Designing a minibinder for Hemicentin-2

The target is Hemicentin-2 from Trichonephila clavata, possibly a single domain of the protein.

Target sequence: MLGDSRDVVEGETLRLPCRFHSALGSSTTLYFWSRVNKEGKDNAAINAAALDPHYNIDFSPQEGKYDLLISKANYDKDNGKFECWLKEGGSGVDIYSVSYVVTVLNYNFNIFRLYAIS

Starting binder sequence: SKEEERREIIRRIEGVSETIEIIVRFLSKHGGKLSPEKRRNLEASLDYNIRKLRVKLEALRALQ

Modelled complex:
């Protein structure tokens, strides 16, 4: 298993880190996030371009960072697997990847959880 | 061997073709929503990978 589990309360923000040795990145490297949810597989982002306005990319290749920020986490869209990939430009060789399984906790669980820990 | 070289070139063609497909699908589906700078970045990446694919196709042909 290559990924971590991440929980997020529906409506809140989740950061999925993609951190790699800065020497792996270059100007021709393709950076992308894929998403697999109940509707299938799609790309959440390529380089600095995000698929949807509730996704943002925190991109600093000099620091080895290509993080995905999921704001306003949505139960239907954001439950699933997210993978960060780096591919060598011009060859398509896979350089690096990290995976996360995201669970979005619904409204009723959020309310219960807040009361349980207070 | 020549057969091993051919298989390696085909593997690289498959890899760069996948990269091209990822970029093209994203531009086709979402390109109208991208800032000009972000669109130019993806188009430059696409152009670069297309040039590299062409080089690999020529290399494959030369092994015939």
């Amino acid at each position: 298993m290559l990924g971590d589990s991440r929980d997020v309360v529906e409506g809140e923000t989740l950061r999925l880190p993609c951190r790699f040795h800065s020497a792996l990145g270059s100007s021709t490297t393709l950076y992308f996030w894929s998403r697999v949810n109940k509707e299938g597989k799609d790309n959440a982002a390529i380089n600095a371009a995000a698929l949807d306005p509730h996704y943002n990319i925190d991109f600093s290749p000099q620091e080895g960072k290509y993080d995905l920020l999921i704001s306003k986490a949505n139960y239907d869209k954001d439950n699933g697997k997210f993978e960060c990939w780096l591919k060598e430009g011009g060859s398509g060789v896979d350089i690096y990847s990290v995976s996360y399984v995201v669970t979005v906790l619904n409204y009723n669980f959020n309310i219960f959880r807040l009361y349980a820990i207070s | 061997s020549k057969e091993e070289e051919r298989r390696e070139i085909i593997r690289r063609i498959e890899g760069v073709s996948e990269t091209i497909e990822i970029i093209v699908r994203f531009l086709s589906k979402h390109g109208g929503k991208l800032s000009p700078e972000k669109r130019r970045n993806l188009e430059a990446s696409l152009d670069y990978n297309i040039r590299k694919l062409r080089v690999k196709l020529e290399a494959l042909r030369a092994l015939q």

Every structure here is a computed model, and each outcome reflects a prediction about the interface, not a measurement of affinity.

Variant 1. The mutation S45N, in the binder's second helix, leaves predicted affinity about the same. The original serine only grazes target L30. Asparagine is longer and comes within reach of target T28, T29 and N47 as well, but all these contacts are faint. Being near more residues apparently adds little when the side chain settles against none of them. The starting sequence remains the working design.

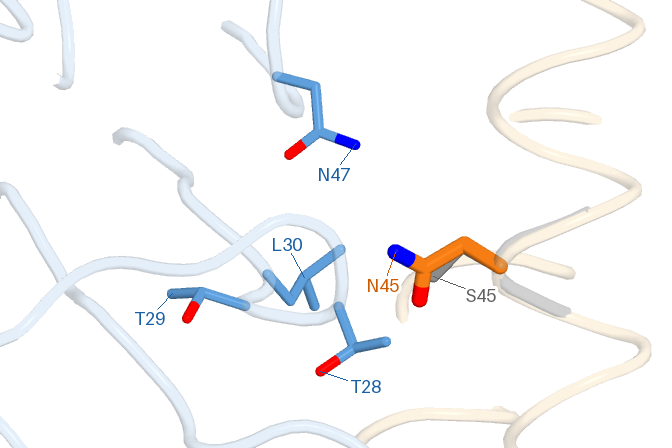
S45N beside target T28, T29, L30 and N47, with the old side chain in gray, the new one in orange and target residues in blue. In every panel, a dashed line is a polar contact in that particular model; the discussion ignores those that don't recur across predictions.

Variant 2. With E18Y, in the first helix, predicted affinity is far lower. Binder E18 forms a salt bridge with target K87, and tyrosine replaces that negative charge with a bulky neutral ring. The variant cannot be placed reliably on the target, so there are no new contacts to interpret. Either the missing charge or the added bulk could be responsible. The mutation is dropped.

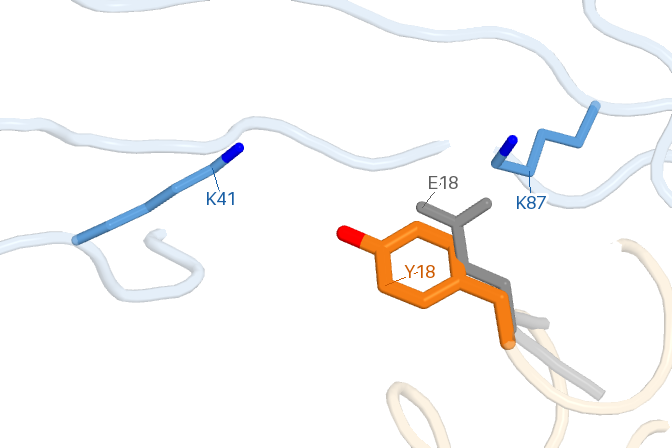
E18Y overlaid on the earlier design's pose, with target K41 and K87.

Variant 3. G15A, also in the first helix, is favored by the calculation. Glycine at this position makes only glancing contact with target S91 and G92, part of a glycine-rich loop. Alanine adds a methyl group that rests against G92, while binder R12 loses its contact with target V93. A target glycine leaves its backbone exposed, so even a small side chain can fit closely against it. Alanine also stabilizes helices better than glycine does, and both effects may contribute. G15A enters the working design.

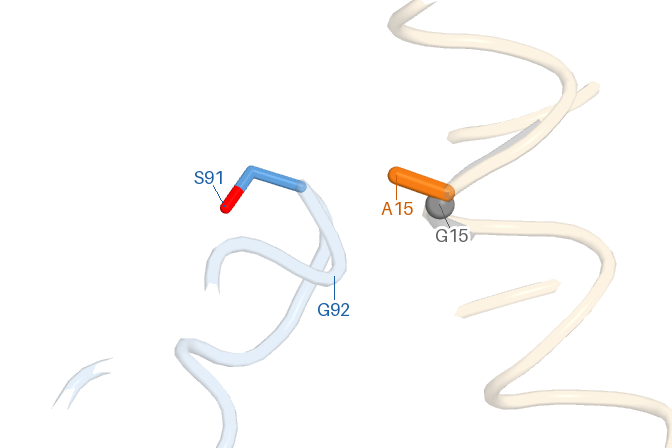
G15A next to target S91 and G92.

Variant 4. E18T and F26L together, both in the first helix, are strongly disfavored by the calculation. In the working design, binder E18 pairs with target K87, and the ring of binder F26 lies against target A45, I46, A49, A50 and L51, a largely nonpolar patch where a strand runs into a loop. Threonine cannot form the salt bridge, and leucine, though hydrophobic, lacks the broad face of a ring. No dependable model of the complex emerges, and the loss cannot be divided between the two mutations. Neither is kept.

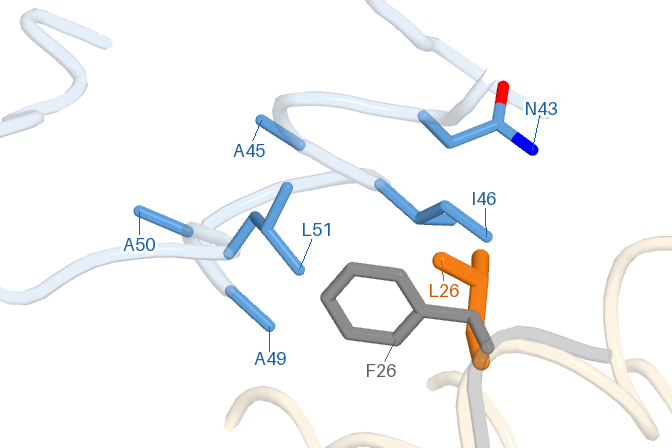
F26L superimposed on the earlier design's pose, among target N43, A45, I46, A49, A50 and L51.

Variant 5. K52D, in the second helix, gives a much lower predicted affinity. Lysine lies against target G90, and so does the aspartate that replaces it, so the contacts alone do not explain the drop. One possibility is electrostatic: the exposed backbone oxygens of a glycine-rich loop make better neighbors for a positive amine than for a negative carboxylate. Aspartate is also a poorer helix former. The working design keeps K52.

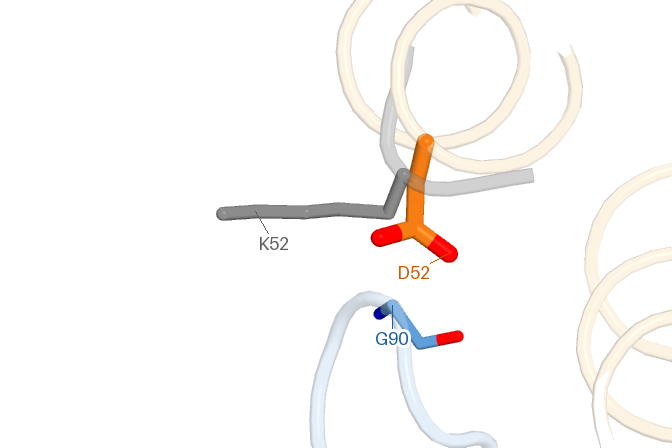
K52D alongside target G90.

Variant 6. The calculation heavily disfavors N49D, in the second helix. Both asparagine and aspartate hydrogen bond to the backbone of target G90, but the surrounding interface shifts. Binder V16 gains a contact and a backbone hydrogen bond with target S91, and binder T19 meets target L30. Meanwhile binder L34, K38 and L42 lose their contacts with target A49, A48 and N47, respectively. Asparagine can donate a hydrogen bond, whereas charged aspartate can only accept one. Accommodating that difference may tilt the binder away from the other target loop. N49 stays.

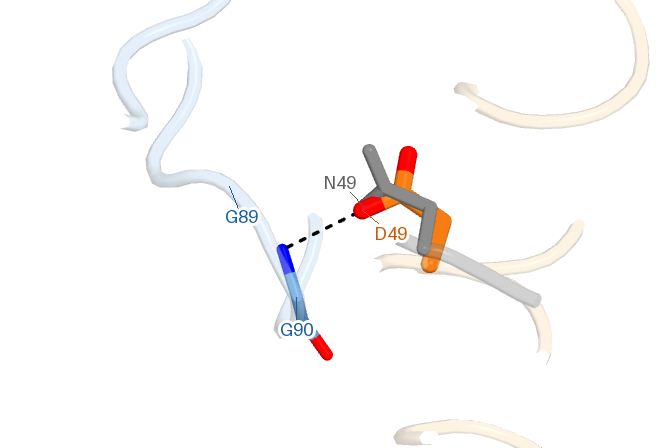
N49D near target G89 and G90.

Variant 7. For I23Y, in the first helix, predicted affinity falls steeply. Isoleucine sits against target L30, and tyrosine reaches both L30 and target I46. That local gain comes with losses elsewhere: binder L34 leaves target A49, binder K38 leaves target A48, and the hydrogen bond from binder N41 to target N47 disappears. The larger ring probably acts as a wedge, holding the binder off that loop. The mutation is not carried forward.

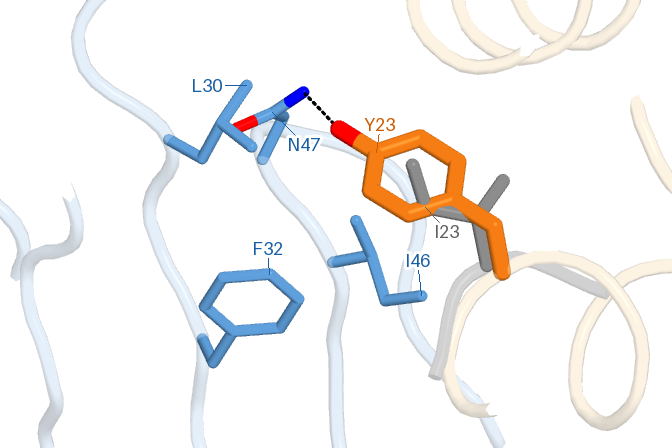
I23Y with target L30, F32, I46 and N47.

Variant 8. Combining H30V in the first helix with S45N in the second yields a higher predicted affinity. Binder H30 rests against target L51, whereas the smaller valine only brushes A50 and L51. Binder N45 makes the same faint contacts with target T28, T29, L30 and N47 as in variant 1. Nearby, binder K29 now lays its side chain against target D42, so removing the histidine ring may give the lysine room to settle. S45N alone was neutral in the starting sequence, which hints at a role for H30V, but valine is not tested separately and the gain belongs to the pair. Both join the working design.

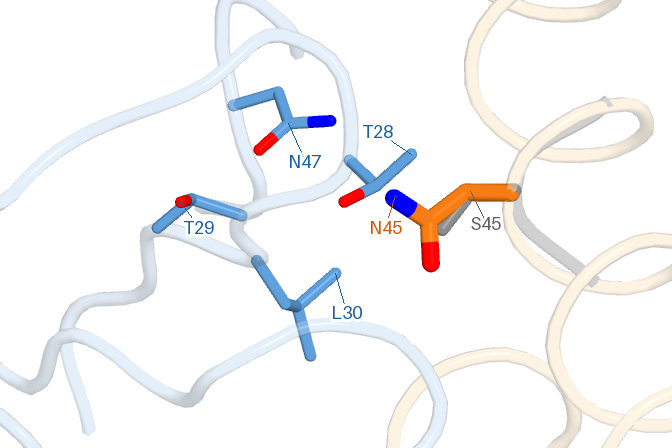
S45N, one of the two mutations in this variant, with target T28, T29, L30 and N47.

Variant 9. N45I, in the second helix, makes no appreciable difference to predicted affinity. The light contacts of asparagine with target T28, T29, L30 and N47 shrink to equally light ones with L30 and N47, and binder N41 loses its hydrogen bond to N47. A hydrophobic side chain might seem a natural partner for L30, but isoleucine never fits closely against it. With serine, asparagine and isoleucine behaving alike, this position appears tolerant. The working design retains N45.

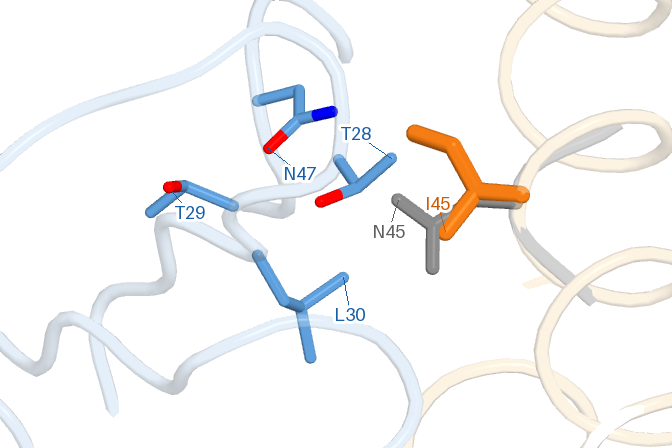
N45I facing target T28, T29, L30 and N47.

Variant 10. The calculation is essentially indifferent to L34T, in the loop between the binder's helices. Leucine lies against target A49, which the shorter, more polar threonine scarcely reaches. Elsewhere, binder N45 gains a hydrogen bond to the backbone of target T28, and binder K29 loses its close packing with target D42. These changes may offset one another, or the leucine contact may simply be worth little. L34 is retained.

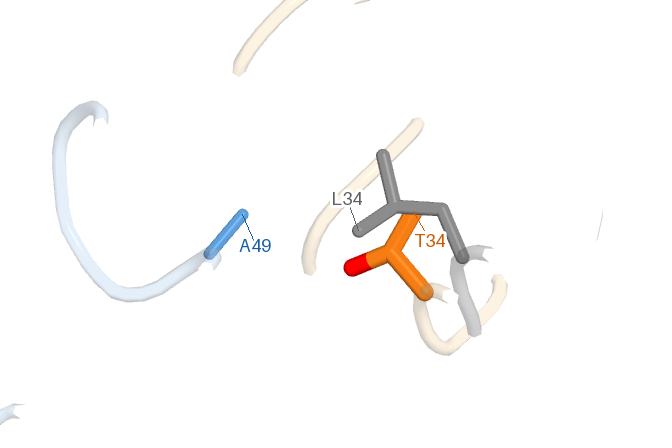
L34T beside target A49.

Variant 11. Predicted affinity is higher with I22A, in the first helix. Isoleucine presses against target F32 and I46, whereas alanine makes only slight contact with those residues and N43. Binder E18 also loses its salt bridge to target K87, and binder I23 its contact with target L30. In exchange, binder R12 hydrogen bonds to the backbone of target S91, binder K29 meets target L51, and binder N45 settles against L30. A plausible reading is that isoleucine props the helix up, and a smaller residue lets the binder seat better overall. The salt bridge is evidently dispensable here, so its loss may not be the whole explanation for variant 2. I22A becomes part of the working design.

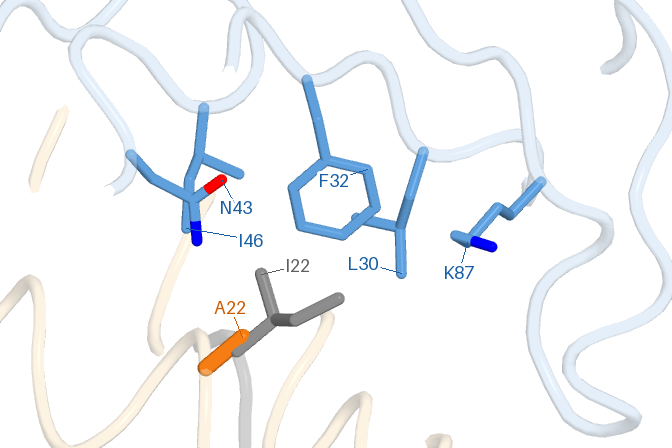
I22A among target L30, F32, N43, I46 and K87.

Variant 12. K29A, in the first helix, sharply lowers predicted affinity. Binder K29 does two jobs: its amine forms a salt bridge with target D42, and its long chain lies against D42 and L51. Alanine has neither the charge nor the reach, and the prediction no longer finds a convincing binding position. This single mutation suggests that the lysine is an anchor, although it does not separate charge from packing. K29 stays in place.

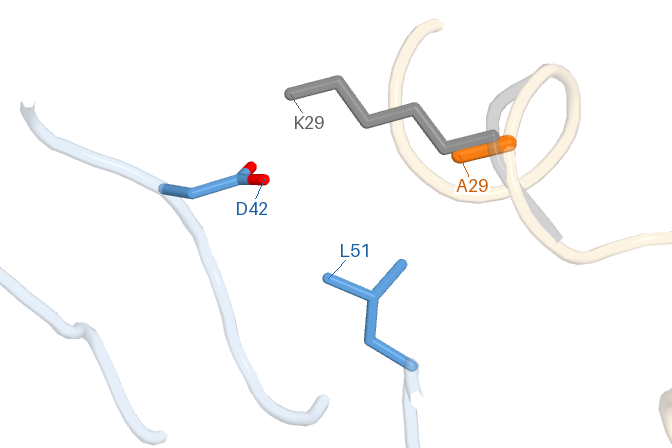
K29A laid over the earlier design's pose, with target D42 and L51.

Variant 13. V16Q, in the first helix, is disfavored by the calculation. Valine fits against target G90 and S91. Glutamine trades those contacts for a hydrogen bond to the backbone of target G89, while the bonds from binder R12 to S91 and from binder N49 to G90 are lost. The polar side chain seems to disturb an arrangement that a nonpolar one supports, and its own hydrogen bond does not compensate. The working design keeps valine.

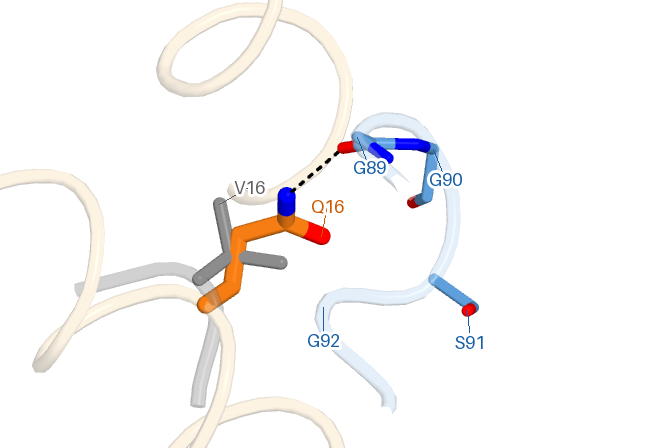
V16Q along target G89, G90, S91 and G92.

Variant 14. F26L in the first helix, paired with L42M in the second, leads to a far lower predicted affinity. Binder F26 covers the patch formed by target A45, I46, A49, A50 and L51, and binder L42 also contacts I46. The variant swaps the ring for a smaller side chain and the branched leucine for a flexible methionine, and its placement on the target becomes uncertain. Weaker packing around I46 is a reasonable guess, but either mutation could be the cause. Both are discarded.

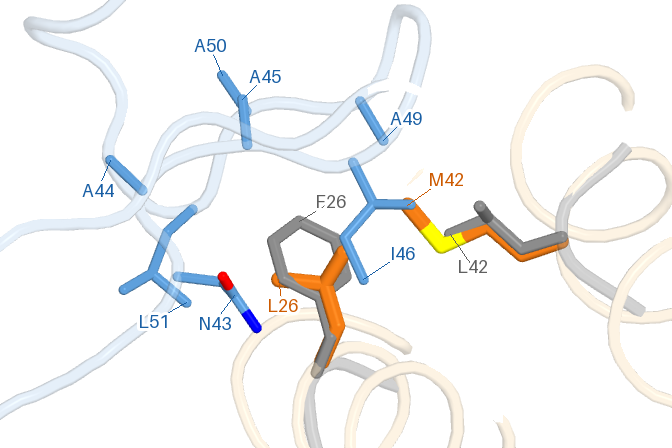
F26L and L42M overlaid on the earlier design's pose, with target residues N43 to I46 and A49 to L51.

Variant 15. R12E with A15E, both in the first helix, is disfavored by a wide margin. Binder R12 hydrogen bonds to the backbone of target S91 and lies against V93, while binder A15 fits against G92. No trustworthy complex is obtained with the two glutamates. Glutamate cannot donate arginine's hydrogen bond, and at position 15 it puts a large charged group where a methyl fits. Either could matter, and the pair does not tell us which. The working design is unchanged.

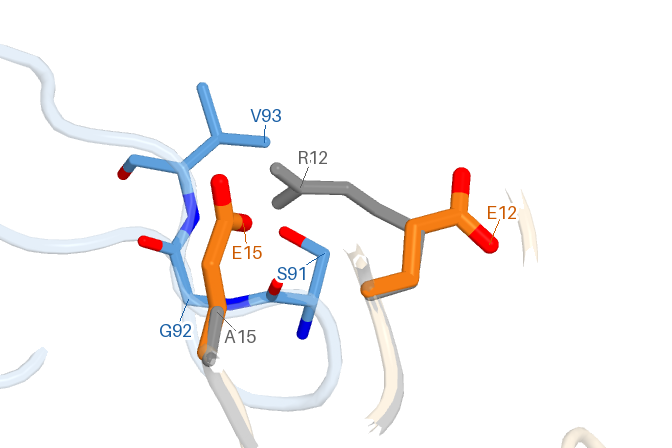
R12E and A15E superimposed on the earlier design's pose, beside target S91, G92 and V93.

Variant 16. When F26L in the first helix accompanies N45M in the second, predicted affinity is much lower. The starting contacts are those of binder F26 with the nonpolar patch around target I46 and L51, and of binder N45 with target L30. The variant has no well-defined bound arrangement. F26L has now accompanied three different mutations with the same result, which makes loss of the ring the likeliest common cause, though it is never tested alone. Neither mutation is adopted.

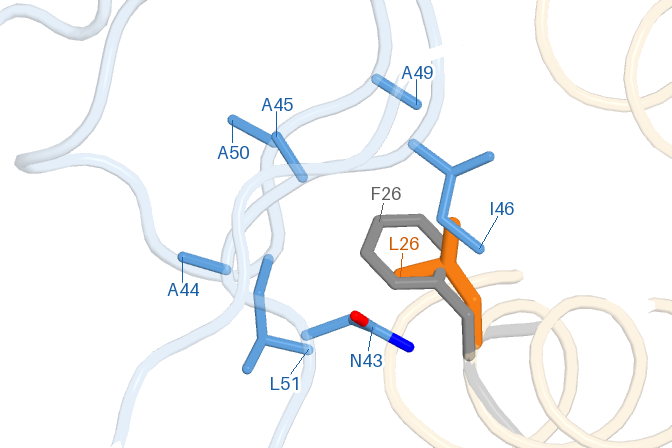
F26L laid over the earlier design's pose, with target residues N43 to I46 and A49 to L51.

Variant 17. K56E, in the second helix, lowers predicted affinity. Lysine hydrogen bonds to the backbone of target G90, whereas glutamate makes no lasting contact with the target. The hydrogen bond from binder R12 to target S91 and the contact of binder V16 with S91 also vanish. As in variants 5 and 6, an acidic residue near G90 fares poorly, perhaps because its charge repels the loop's backbone oxygens. K56 is kept.

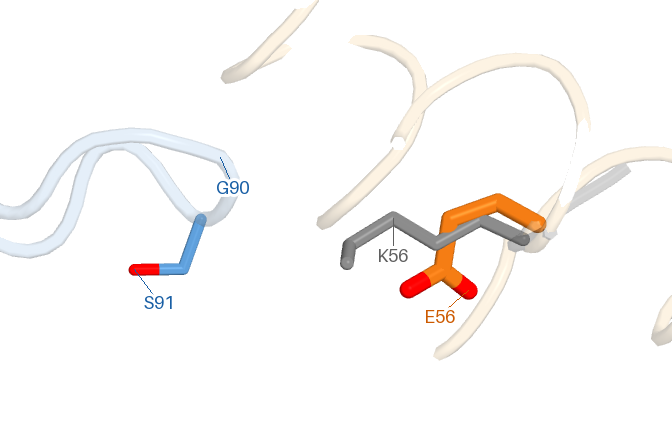
K56E near target G90 and S91.

Variant 18. With V16L, in the first helix, predicted affinity is roughly unchanged. Leucine lies against target G90 and S91 just as valine does, which, together with variant 13, suggests that nonpolar character matters more here than exact shape. Binder K56 loses its hydrogen bond to G90 at no evident cost, so the penalty for K56E probably involves more than that bond. The working design retains V16.

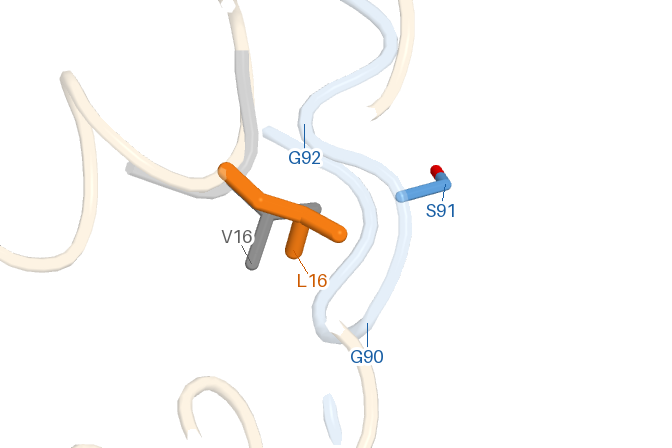
V16L against target G90, S91 and G92.

The best design overall is variant 11, which carries G15A, I22A, H30V and S45N. Its predicted affinity is far higher than that of the starting sequence, and its interface is modelled with confidence.

Final binder sequence: SKEEERREIIRRIEAVSETIEAIVRFLSKVGGKLSPEKRRNLEANLDYNIRKLRVKLEALRALQ

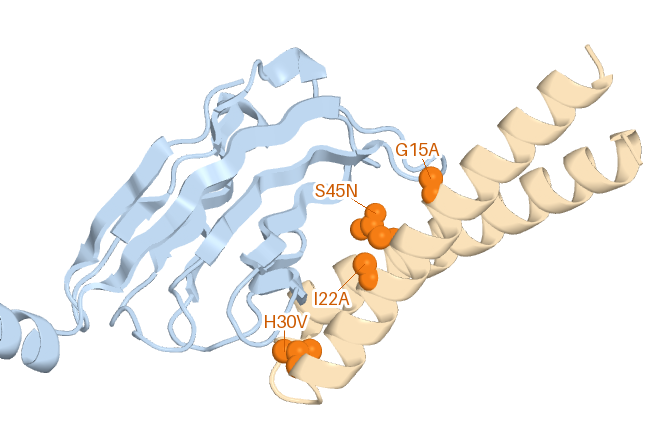
The final complex, with the target in pale blue, the binder in pale orange and the side chains that differ from the start as orange spheres.

The predictions favor a binder that holds two regions of this target at once. The first runs from target D42 to L51. Here they favor a lysine at binder position 29, opposite D42, and apparently an aromatic ring at position 26 over the nonpolar patch. Binder L42, N41 and K38 add contacts with target I46, N47 and A48 to A49. Between the two regions, less bulk is preferred: alanine over isoleucine at binder position 22, and isoleucine over tyrosine at 23. Valine at binder position 30 is favored in combination with N45, while positions 34 and 45 tolerate the single substitutions tried.

The second region is the target's glycine-rich loop, G89 to V93. The predictions favor alanine at binder position 15 and valine or leucine at 16, surrounded by R12, N49 and K56 as hydrogen bond donors to the loop's backbone, with Y48 and K52 lying against it. They disfavor acidic residues facing this loop, glutamine at binder position 16, tyrosine at 18 or 23, and alanine at 29. A new local contact is best avoided when it comes at the price of the binder's fit to either region.